# Fitting a nanobody to a tetratricopeptide repeat protein

Our target is a tetratricopeptide repeat group 5 domain-containing protein from Geodermatophilaceae, or possibly one domain of it.

Target sequence: MLACWRWDETRDPALESELRAGADLHPSTRVDLADLLRTAGRLDEARSALEAGALRSEEESWRPLGSLLAEEFDHPVAAAAAYRAGIDAGDLHCHHDLGVLLLDQGDVDGAIEQLLRGAEGGDQLAARVLRQVLDAES

Starting nanobody: QVQLQESGGGLVQAGGSLRLSCAASGTIFRLGNVGWYRQAPGKEREFVATISPGGSTNYADSVKGRFTISRDNAKNTVYLQMNSLKPEDTAVYYCAVERLTYPGGDYWGQGTQVTVSS

Computed backbone of the complex, before any changes:
Amino acid sequence: MLACWRWDETRDPALESELRAGADLHPSTRVDLADLLRTAGRLDEARSALEAGALRSEEESWRPLGSLLAEEFDHPVAAAAAYRAGIDAGDLHCHHDLGVLLLDQGDVDGAIEQLLRGAEGGDQLAARVLRQVLDAES
Amino acid sequence: QVQLQESGGGLVQAGGSLRLSCAASGTIFRLGNVGWYRQAPGKEREFVATISPGGSTNYADSVKGRFTISRDNAKNTVYLQMNSLKPEDTAVYYCAVERLTYPGGDYWGQGTQVTVSS
């Protein structure tokens, strides 16, 4: 818990041992550990941490995992699957990130559907991006 | 993955002009805010200009009237036109593009050097 706040404020890589000690106890600490590892370029370790969280049904792991898979591993099919699992687990912000992934792949219609569902769930960034996409397509 | 490529820096005499470019990959570039920042030796990075997806602009007081930010969404490129350059404009100039997906924040370029001689 305390190491998560310090990671958020400082991005200090020396926090790794504290984050690792708390990762199995607190899902948010596991996500912060994965963010530290990703920032350090230790991408396989970051992926393994988030997959362990997903296996333990930690909802918080899906959105970071989708982002890691899409952006660092260039695995858009696996990234989409992670975002859809996050949606199924109740993370409505995964609608937004999936919508952005689909836009980047040229699937404008699929993106609009996902952004709309995120906006309907109250995601303000999804609503902003949806309006921008619709304005560009008009 | 988003990649940023800055260009257009160099050495120019005071009173001269330069045009910086920041080219980004991916279609999501046009959906985010884009900004220019600069860092002189021994100083903190400072805001220069920003442009929204809709084209709204904002400038640091020190560059108003001399610098113009613009964007070409068809080319995924943002420009900084720098006129009436002064030696105090000497810095590394960085492009920053809004990151729309987790964890948020910005993507940053590697920077391009601008040197204004008297």
């Amino acid at each position: 818990m305390l190491a998560c706040w310090r990671w958020d404020e400082t991005r200090d890589p020396a926090l790794e041992s504290e984050l690792r000690a708390g990762a199995d106890l607190h899902p948010s600490t596991r996500v912060d550990l994965a963010d530290l590892l990703r920032t350090a370029g230790r991408l396989d370790e970051a992926r393994s941490a988030l997959e362990a969280g997903a296996l333990r049904s930690e909802e918080e792991s899906w959105r970071p995992l989708g982002s890691l898979l899409a952006e660092e591993f260039d695995h858009p099919v696996a990234a989409a699957a992670a975002y859809r699992a996050g949606i199924d687990a109740g993370d409505l912000h995964c609608h937004h990130d999936l919508g952005v992934l689909l836009l980047d792949q040229g699937d404008v219609d699929g993106a609009i559907e996902q952004l709309l569902r995120g906006a309907e769930g109250g995601d303000q960034l999804a609503a902003r991006v949806l309006r921008q996409v619709l304005d560009a397509e008009s | 993955q988003v990649q940023l490529q800055e260009s257009g820096g160099g050495l120019v005499q005071a009173g001269g002009s330069l045009r910086l470019s920041c080219a980004a990959s991916g279609t999501i570039f046009r959906l985010g805010n884009v900004g220019w920042y600069r860092q002189a030796p021994g100083k903190e990075r400072e805001f220069v200009a920003t442009i929204s997806p809709g084209g709204s602009t904002n400038y640091a007081d020190s560059v108003k009237g001399r610098f113009t930010i613009s964007r070409d969404n068809a080319k995924n490129t943002v420009y900084l036109q720098m006129n009436s350059l002064k030696p105090e404009d000497t810095a590394v100039y960085y492009c920053a593009v809004e990151r729309l997906t987790y964890p948020g924040g910005d993507y940053w370029g590697q920077g391009t050097q601008v040197t204004v001689s008297s």

The site is helical and largely acidic. The target offers Asp35, Glu71, Asp97 and Asp104, alongside hydrophobic Val100 and Leu103, basic Arg128 and polar Gln132. The nanobody meets it mainly through two binding loops, CDR1 and CDR3.

Every structure and binding verdict here comes from computation rather than measurement. Each variant is built on and compared with the best design so far, the incumbent. Mutations always belong to the nanobody, and numbering is sequential along each chain.

## Variant 1

CDR1's Leu31 touches the target's Arg128, Gln132 and Val133. CDR3's Tyr102 hydrogen-bonds to target Asp35 and lies against Arg63, Pro64 and Ser67. Should we worry about Leu31Gln with Tyr102Glu?

Yes, binding is predicted to worsen greatly, and no reliable pose emerges. Glutamate may be repelled by the nearby aspartates, though losing leucine's packing could also matter.

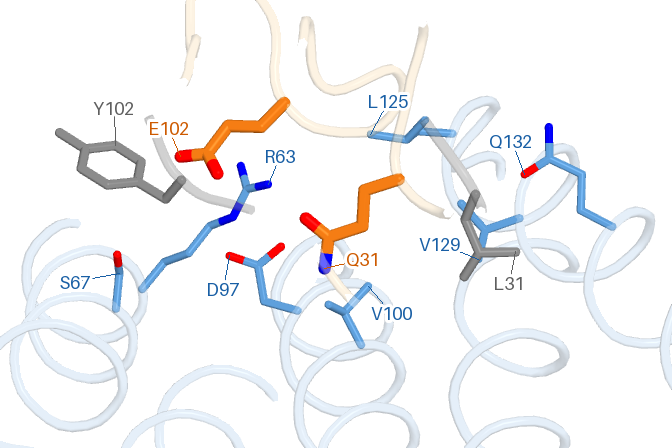
Tyr102Glu and Leu31Gln overlaid on the earlier pose, with old side chains gray, new ones orange, and target residues, including Asp97 and Gln132, blue. The close-ups each come from a single predicted structure, whose polar contacts are dashed; the text counts only contacts that most of the models share.

## Variant 2

Ile28 rests on the target's Val100 and Asp104, Pro53 on its Gln132, while Arg99 pairs with its Glu71 and Tyr102 with its Asp35. Do Ile28Tyr, Pro53Val, Arg99Lys and Tyr102Thr tighten the hold?

Seemingly not; the predicted grip loosens sharply, leaving the placement uncertain. Threonine probably cannot match tyrosine's reach, but any of the four could contribute.

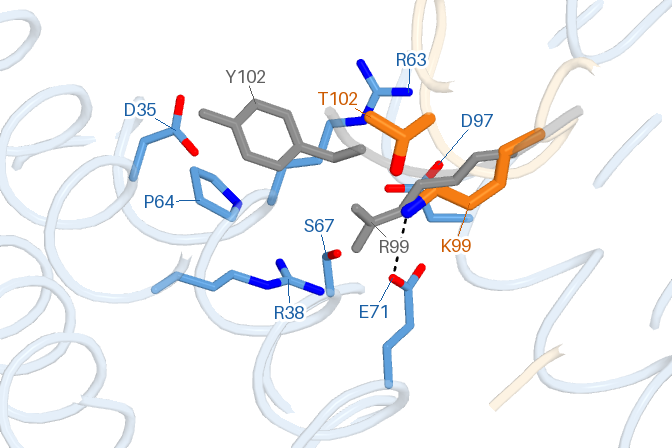
Tyr102Thr and Arg99Lys, with target Asp35, Arg38 and Glu71.

## Variant 3

In CDR1, Gly26 grazes the target's Asp104, and Thr27 hydrogen-bonds to the backbone of its Leu103. Will Gly26Leu with Thr27Pro strengthen or weaken binding?

The pair is predicted to weaken it severely, with no dependable pose. Proline removes a hydroxyl and both mutations restrict the backbone, which may distort the loop.

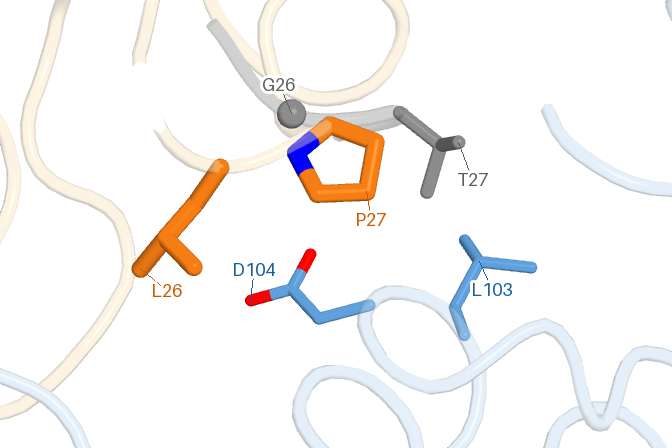
Thr27Pro and Gly26Leu, with target Leu103 and Asp104.

## Variant 4

Gly26, Thr27 and Tyr102 still meet the target's Asp104, Leu103 and Asp35, respectively, while CDR3's Glu98 forms a salt bridge with its Arg128. Would you expect Gly26Leu, Thr27Trp, Glu98Asp and Tyr102His to improve or spoil binding?

They spoil predicted binding badly, and no convincing complex forms. Aspartate and histidine resemble the residues they replace, but may be too short to reach the same partners.

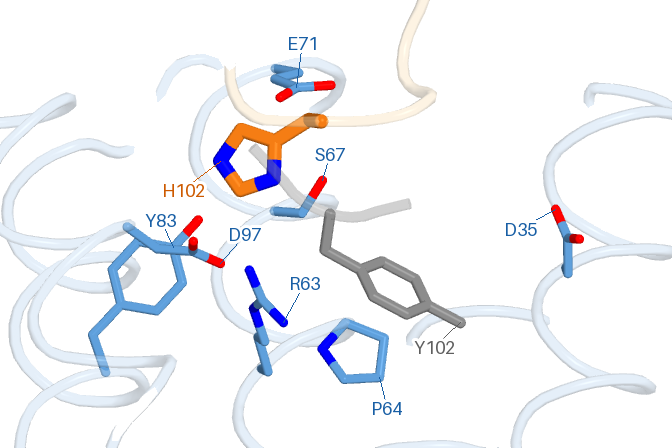
Tyr102His, with target Asp35, Arg63 and Ser67.

## Variant 5

Thr27 bonds to the target's Leu103 backbone, and CDR2's Pro53 leans on its Gln132. Do Thr27Lys and Pro53Gln leave affinity intact?

No, predicted affinity drops. Lys27 lies against target Glu71 and forms a salt bridge with Asp74, while Gln53 only brushes target Leu103, Val129 and Gln132. The new charge pair apparently cannot repay the lost hydrogen bond and packing.

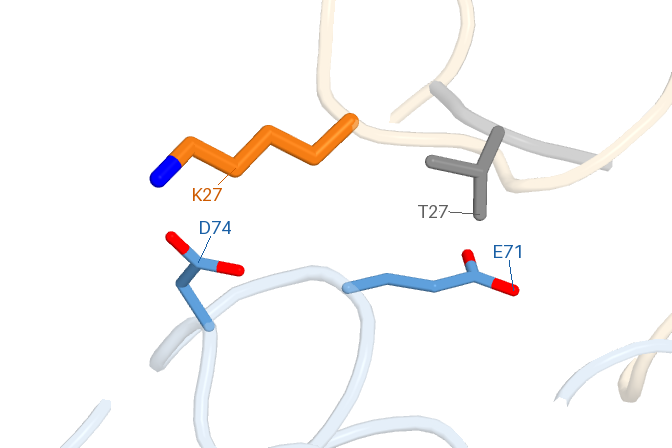
Thr27Lys, with target Glu71 and Asp74, the old binder overlaid on the new pose.

## Variant 6

Pro53 touches the target's Gln132, and CDR3's Tyr107 hydrogen-bonds to its Glu71. How would you rate Pro53Gln with Tyr107Trp?

Harmful, the prediction suggests. Neither new residue keeps a steady contact, the pose shifts, and Tyr102 loses its bond to target Asp35 and its packing on Asp35 and Ser67. Local changes can apparently unsettle contacts elsewhere.

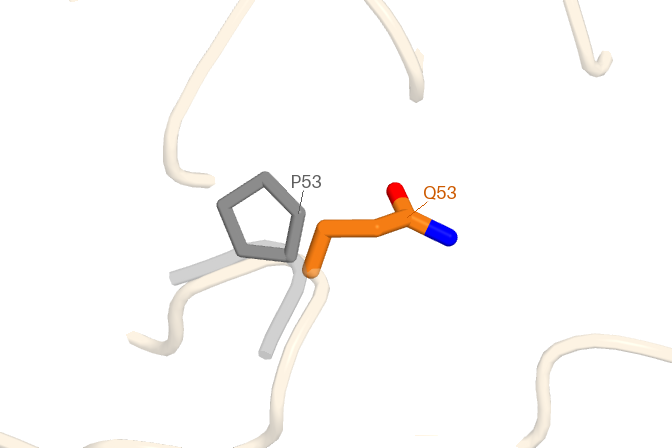
Pro53Gln, the old binder overlaid on the new pose, with no target residue near enough to draw.

## Variant 7

Thr101 hydrogen-bonds to the target's Glu71 and, like Ile28, touches its Val100. Gly32 skims its Arg128, and Tyr102 holds its Asp35. Should we fear Ile28Thr, Gly32Gln, Thr101Val and Tyr102Arg together?

Yes, predicted binding is far worse, without a trustworthy pose. Valine mimics threonine's shape but lacks its hydroxyl, one plausible cost among several.

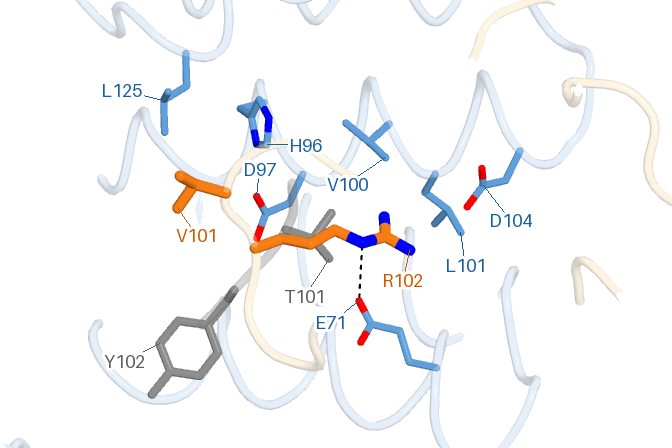
Tyr102Arg and Thr101Val, with target Glu71, Asp97 and Val100.

## Variant 8

Neither Phe29 in CDR1 nor Gly105 in CDR3 touches the target consistently. Do Phe29Ile and Gly105Phe give a firmer grip?

Seemingly not; the modelled grip is much looser and the pose unresolved. Direct contacts do not explain this. Either original residue might support its loop's shape.

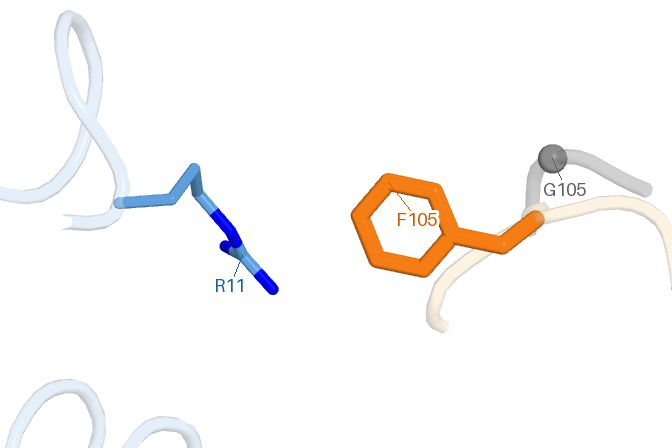
Gly105Phe, with target Arg11.

## Variant 9

Thr27 bonds to the target's Leu103, Arg99 and Thr101 to its Glu71, and Tyr102 to its Asp35. Is binding stronger or weaker with Thr27Val, Arg99Asn, Thr101His and Tyr102Met?

It is predicted to be far weaker, with no clear placement. Disturbing so many polar contacts at once is the likely reason.

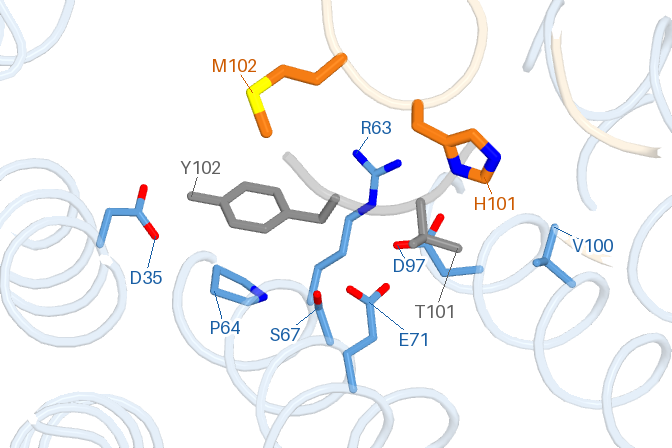
Tyr102Met and Thr101His overlaid on the earlier pose, with target Asp35 and Glu71.

## Variant 10

Arg99 pairs with the target's Glu71, close to its like-charged Arg38. The nanobody's Leu100 lightly touches target residues including His96, Leu125 and Val129. Do Arg99Lys and Leu100Ala tend to improve or spoil binding?

They spoil it markedly in the prediction, and no credible pose remains. The charge is preserved, so arginine's shape, leucine's bulk or both probably matter.

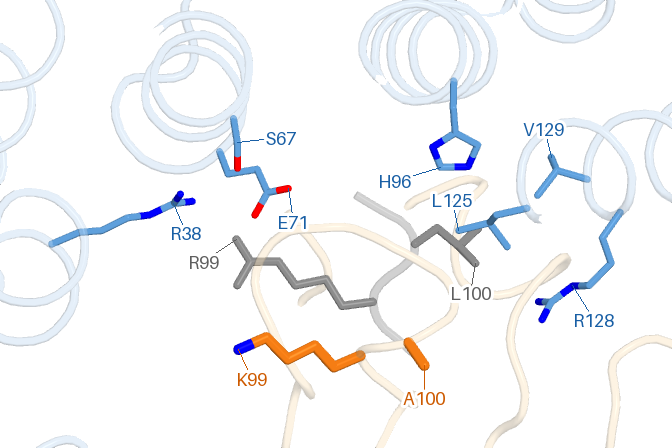
Leu100Ala and Arg99Lys overlaid on the earlier pose, with target Glu71 and Val129.

## Variant 11

Leu31 lies against the target's Gln132, Leu100 grazes its Val129, and Thr101 and Tyr102 bond to its Glu71 and Asp35. Does affinity survive Leu31Ile, Leu100Tyr, Thr101Gln and Tyr102Lys?

No, computed affinity falls steeply, and the nanobody cannot be placed reliably. Larger residues at 100 and 101 may crowd CDR3, while lysine lacks tyrosine's flat packing surface.

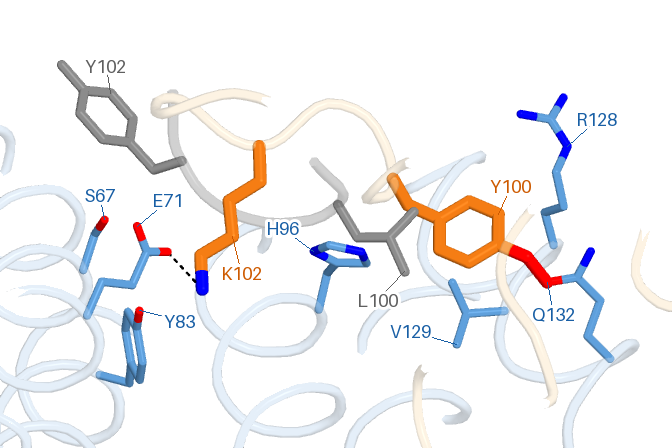
Tyr102Lys and Leu100Tyr, with target Ser67, His96 and Arg128.

## Variant 12

Gly26 skims the target's Asp104, while Glu98, Arg99 and Tyr102 engage its Arg128, Glu71 and Asp35. What is your verdict on Gly26Met, Glu98Pro, Arg99His and Tyr102His?

Very harmful, most likely, with no settled pose predicted. Both salt bridges are probably forfeited, and proline may bend CDR3 out of shape.

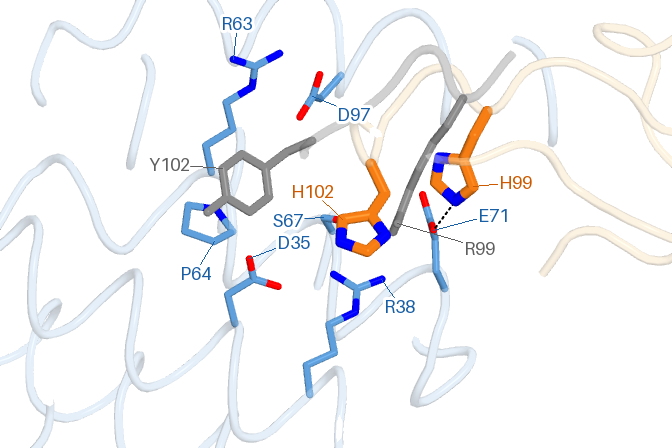
Tyr102His and Arg99His, with target Asp35, Arg38 and Glu71.

## Variant 13

Gly26 only brushes the target's Asp104, and Ile28 sits against its Val100 and Asp104. Should we worry that Gly26Tyr with Ile28Val might wreck binding?

No, binding is predicted to improve, and this becomes the incumbent. Tyr26 finds no steady partner, while Val28 keeps only target Val100. These contacts do not explain the gain, though CDR1 may sit more comfortably.

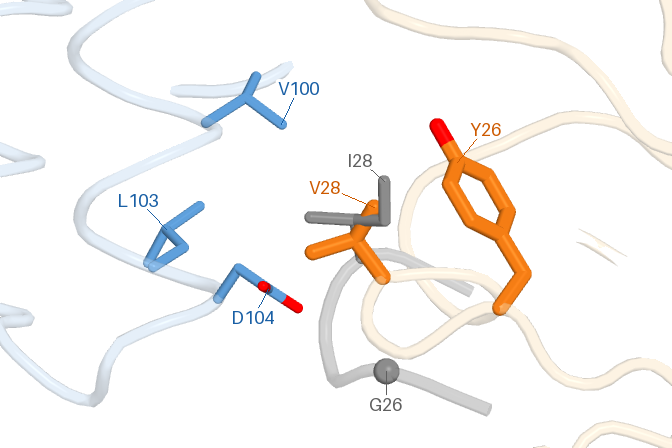
Ile28Val and Gly26Tyr, with target Val100, Leu103 and Asp104.

## Variant 14

Tyr26 and CDR2's Ser52 lack steady contacts, while Val28 touches the target's Val100 and Pro53 its Gln132. Does the nanobody hold more tightly with Tyr26Arg, Val28Ile, Ser52Asp and Pro53Ile?

Seemingly yes; predicted binding improves, and all four are carried forward. Arg26 forms a salt bridge with target Glu72, Asp52 meets target Gln132, and Ile53 rests on target Leu103. The restored Ile28 has no steady contact.

The pose also shifts. Arg30 gains a salt bridge to target Asp104, and Leu31 settles against target Glu71. Hydrogen bonds from Thr27, Leu31 and Tyr107 to the target's Asp104, Arg128 and Glu71 disappear. Better charge matching and hydrophobic packing plausibly outweigh those losses, though no single mutation can take the credit.

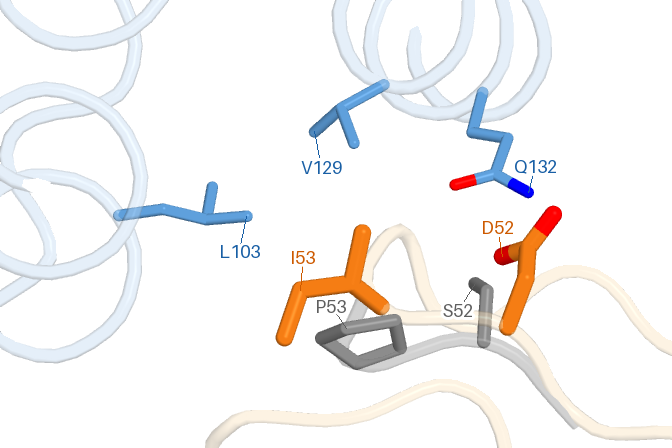
Pro53Ile and Ser52Asp, with target Leu103, Val129 and Gln132, the old binder overlaid on the new pose.

## Variant 15

CDR1's Asn33 now hydrogen-bonds to the target's Gln132, and Leu100 rests on its Val129. Will Asn33Leu with Leu100Thr strengthen or weaken binding?

They are predicted to weaken it greatly, leaving no reliable pose. Each probably mismatches its partner, putting a nonpolar group by an amide and a small polar one by valine.

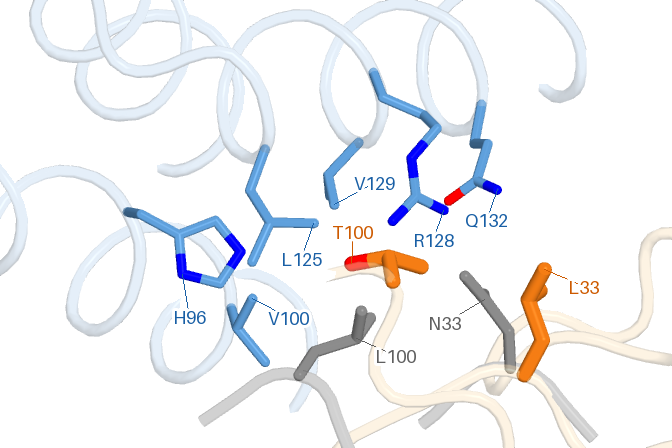
Leu100Thr and Asn33Leu overlaid on the earlier pose, with target Val129 and Gln132.

## Variant 16

Leu100 covers the target's Val129, and Tyr102 still bonds to its Asp35. Would you say Leu100Glu with Tyr102Arg improves or spoils binding?

Predicted binding suffers heavily, and the placement is uncertain. Glutamate likely suits the hydrophobic patch poorly, and arginine, despite the acids nearby, may not replace tyrosine's fit.

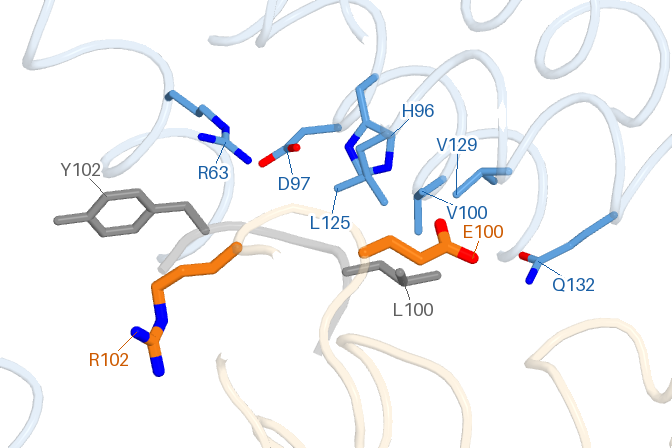
Tyr102Arg and Leu100Glu overlaid on the earlier pose, with target Asp97 and Val129.

## Variant 17

Asp52 touches the target's Gln132, and Arg99 pairs with its Glu71. Do Asp52Gln and Arg99Tyr preserve affinity?

No, expected affinity plunges, with no convincing pose. Losing the salt bridge may cost more than relieving repulsion from target Arg38 saves, although Gln52 could contribute.

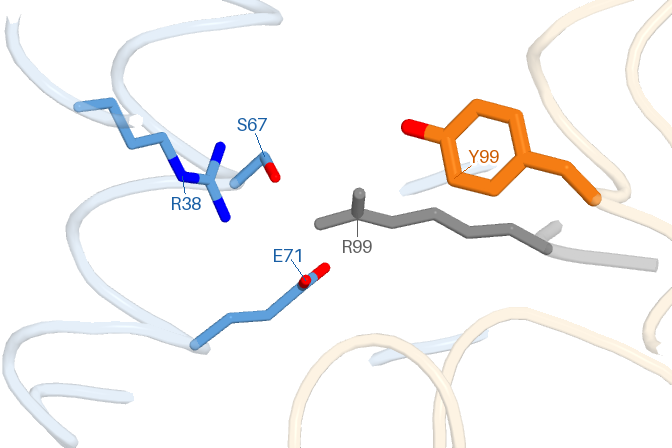
Arg99Tyr overlaid on the earlier pose, with target Arg38, Ser67 and Glu71.

## Variant 18

Asp52 and Leu100 lie against the target's Gln132 and Val129, respectively. How would you rate Asp52Glu with Leu100Ala?

Strongly harmful, by prediction. Glu52 only grazes target Gln132, Ala100 merely brushes target His96, Asp97, Val100 and Leu125, and Arg26 loses its salt bridge. Alanine probably leaves a gap, but its effect is not isolated.

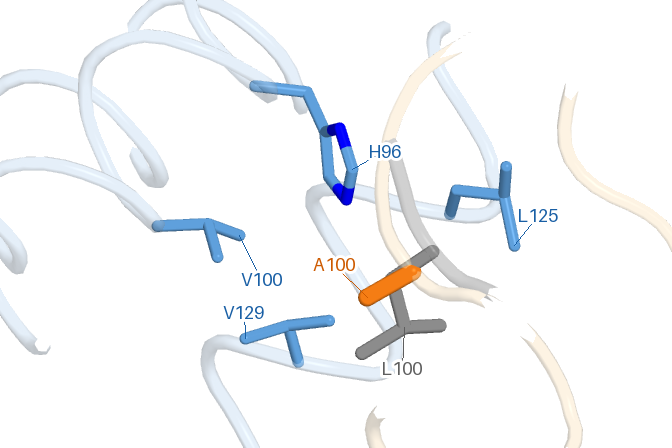
Leu100Ala, with target His96, Val100, Leu125 and Val129.

## What this target wants

The best design is variant 14, which differs from the start by Gly26Arg, Ser52Asp and Pro53Ile. It is predicted to bind better than the starting nanobody, and its modelled interface is moderately confident.

Final sequence: QVQLQESGGGLVQAGGSLRLSCAASRTIFRLGNVGWYRQAPGKEREFVATIDIGGSTNYADSVKGRFTISRDNAKNTVYLQMNSLKPEDTAVYYCAVERLTYPGGDYWGQGTQVTVSS

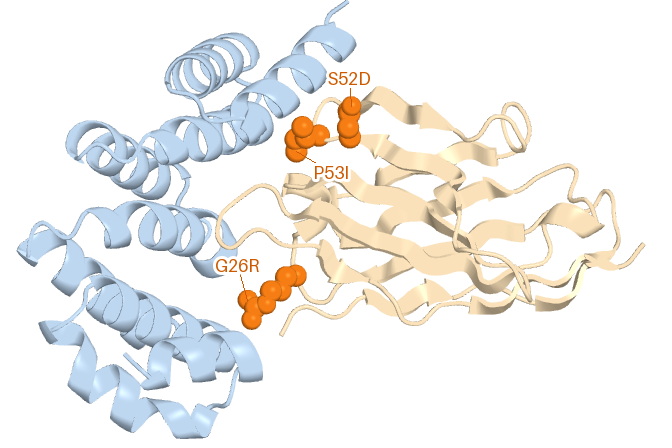
The final complex, target pale blue and nanobody pale orange, with side chains that differ from the start as orange spheres.

The predictions favor keeping CDR3's core. That means acidic Glu98 for the target's Arg128, basic Arg99 and hydroxyl-bearing Thr101 for its Glu71, and hydrophobic Leu100 for its Val129. Tyr102 supplies a hydrogen bond to target Asp35, a ring against Arg63, Pro64 and Ser67, and backbone bonds to Ser67 and Asp97. Every variant altering this stretch fares far worse, although each carries several mutations.

Around that core, the predictions favor positive side chains at nanobody positions 26 and 30, facing target Glu72 and Asp104. Hydrophobic Leu31 and Ile53 suit the target's Val100 and Leu103, while short, polar Asn33 and Asp52 meet its Gln132.

They discourage shrinking the nanobody's Leu100, trading Tyr102 for a charge, and assuming that similar side chains are interchangeable or that loop residues without contacts are free to change.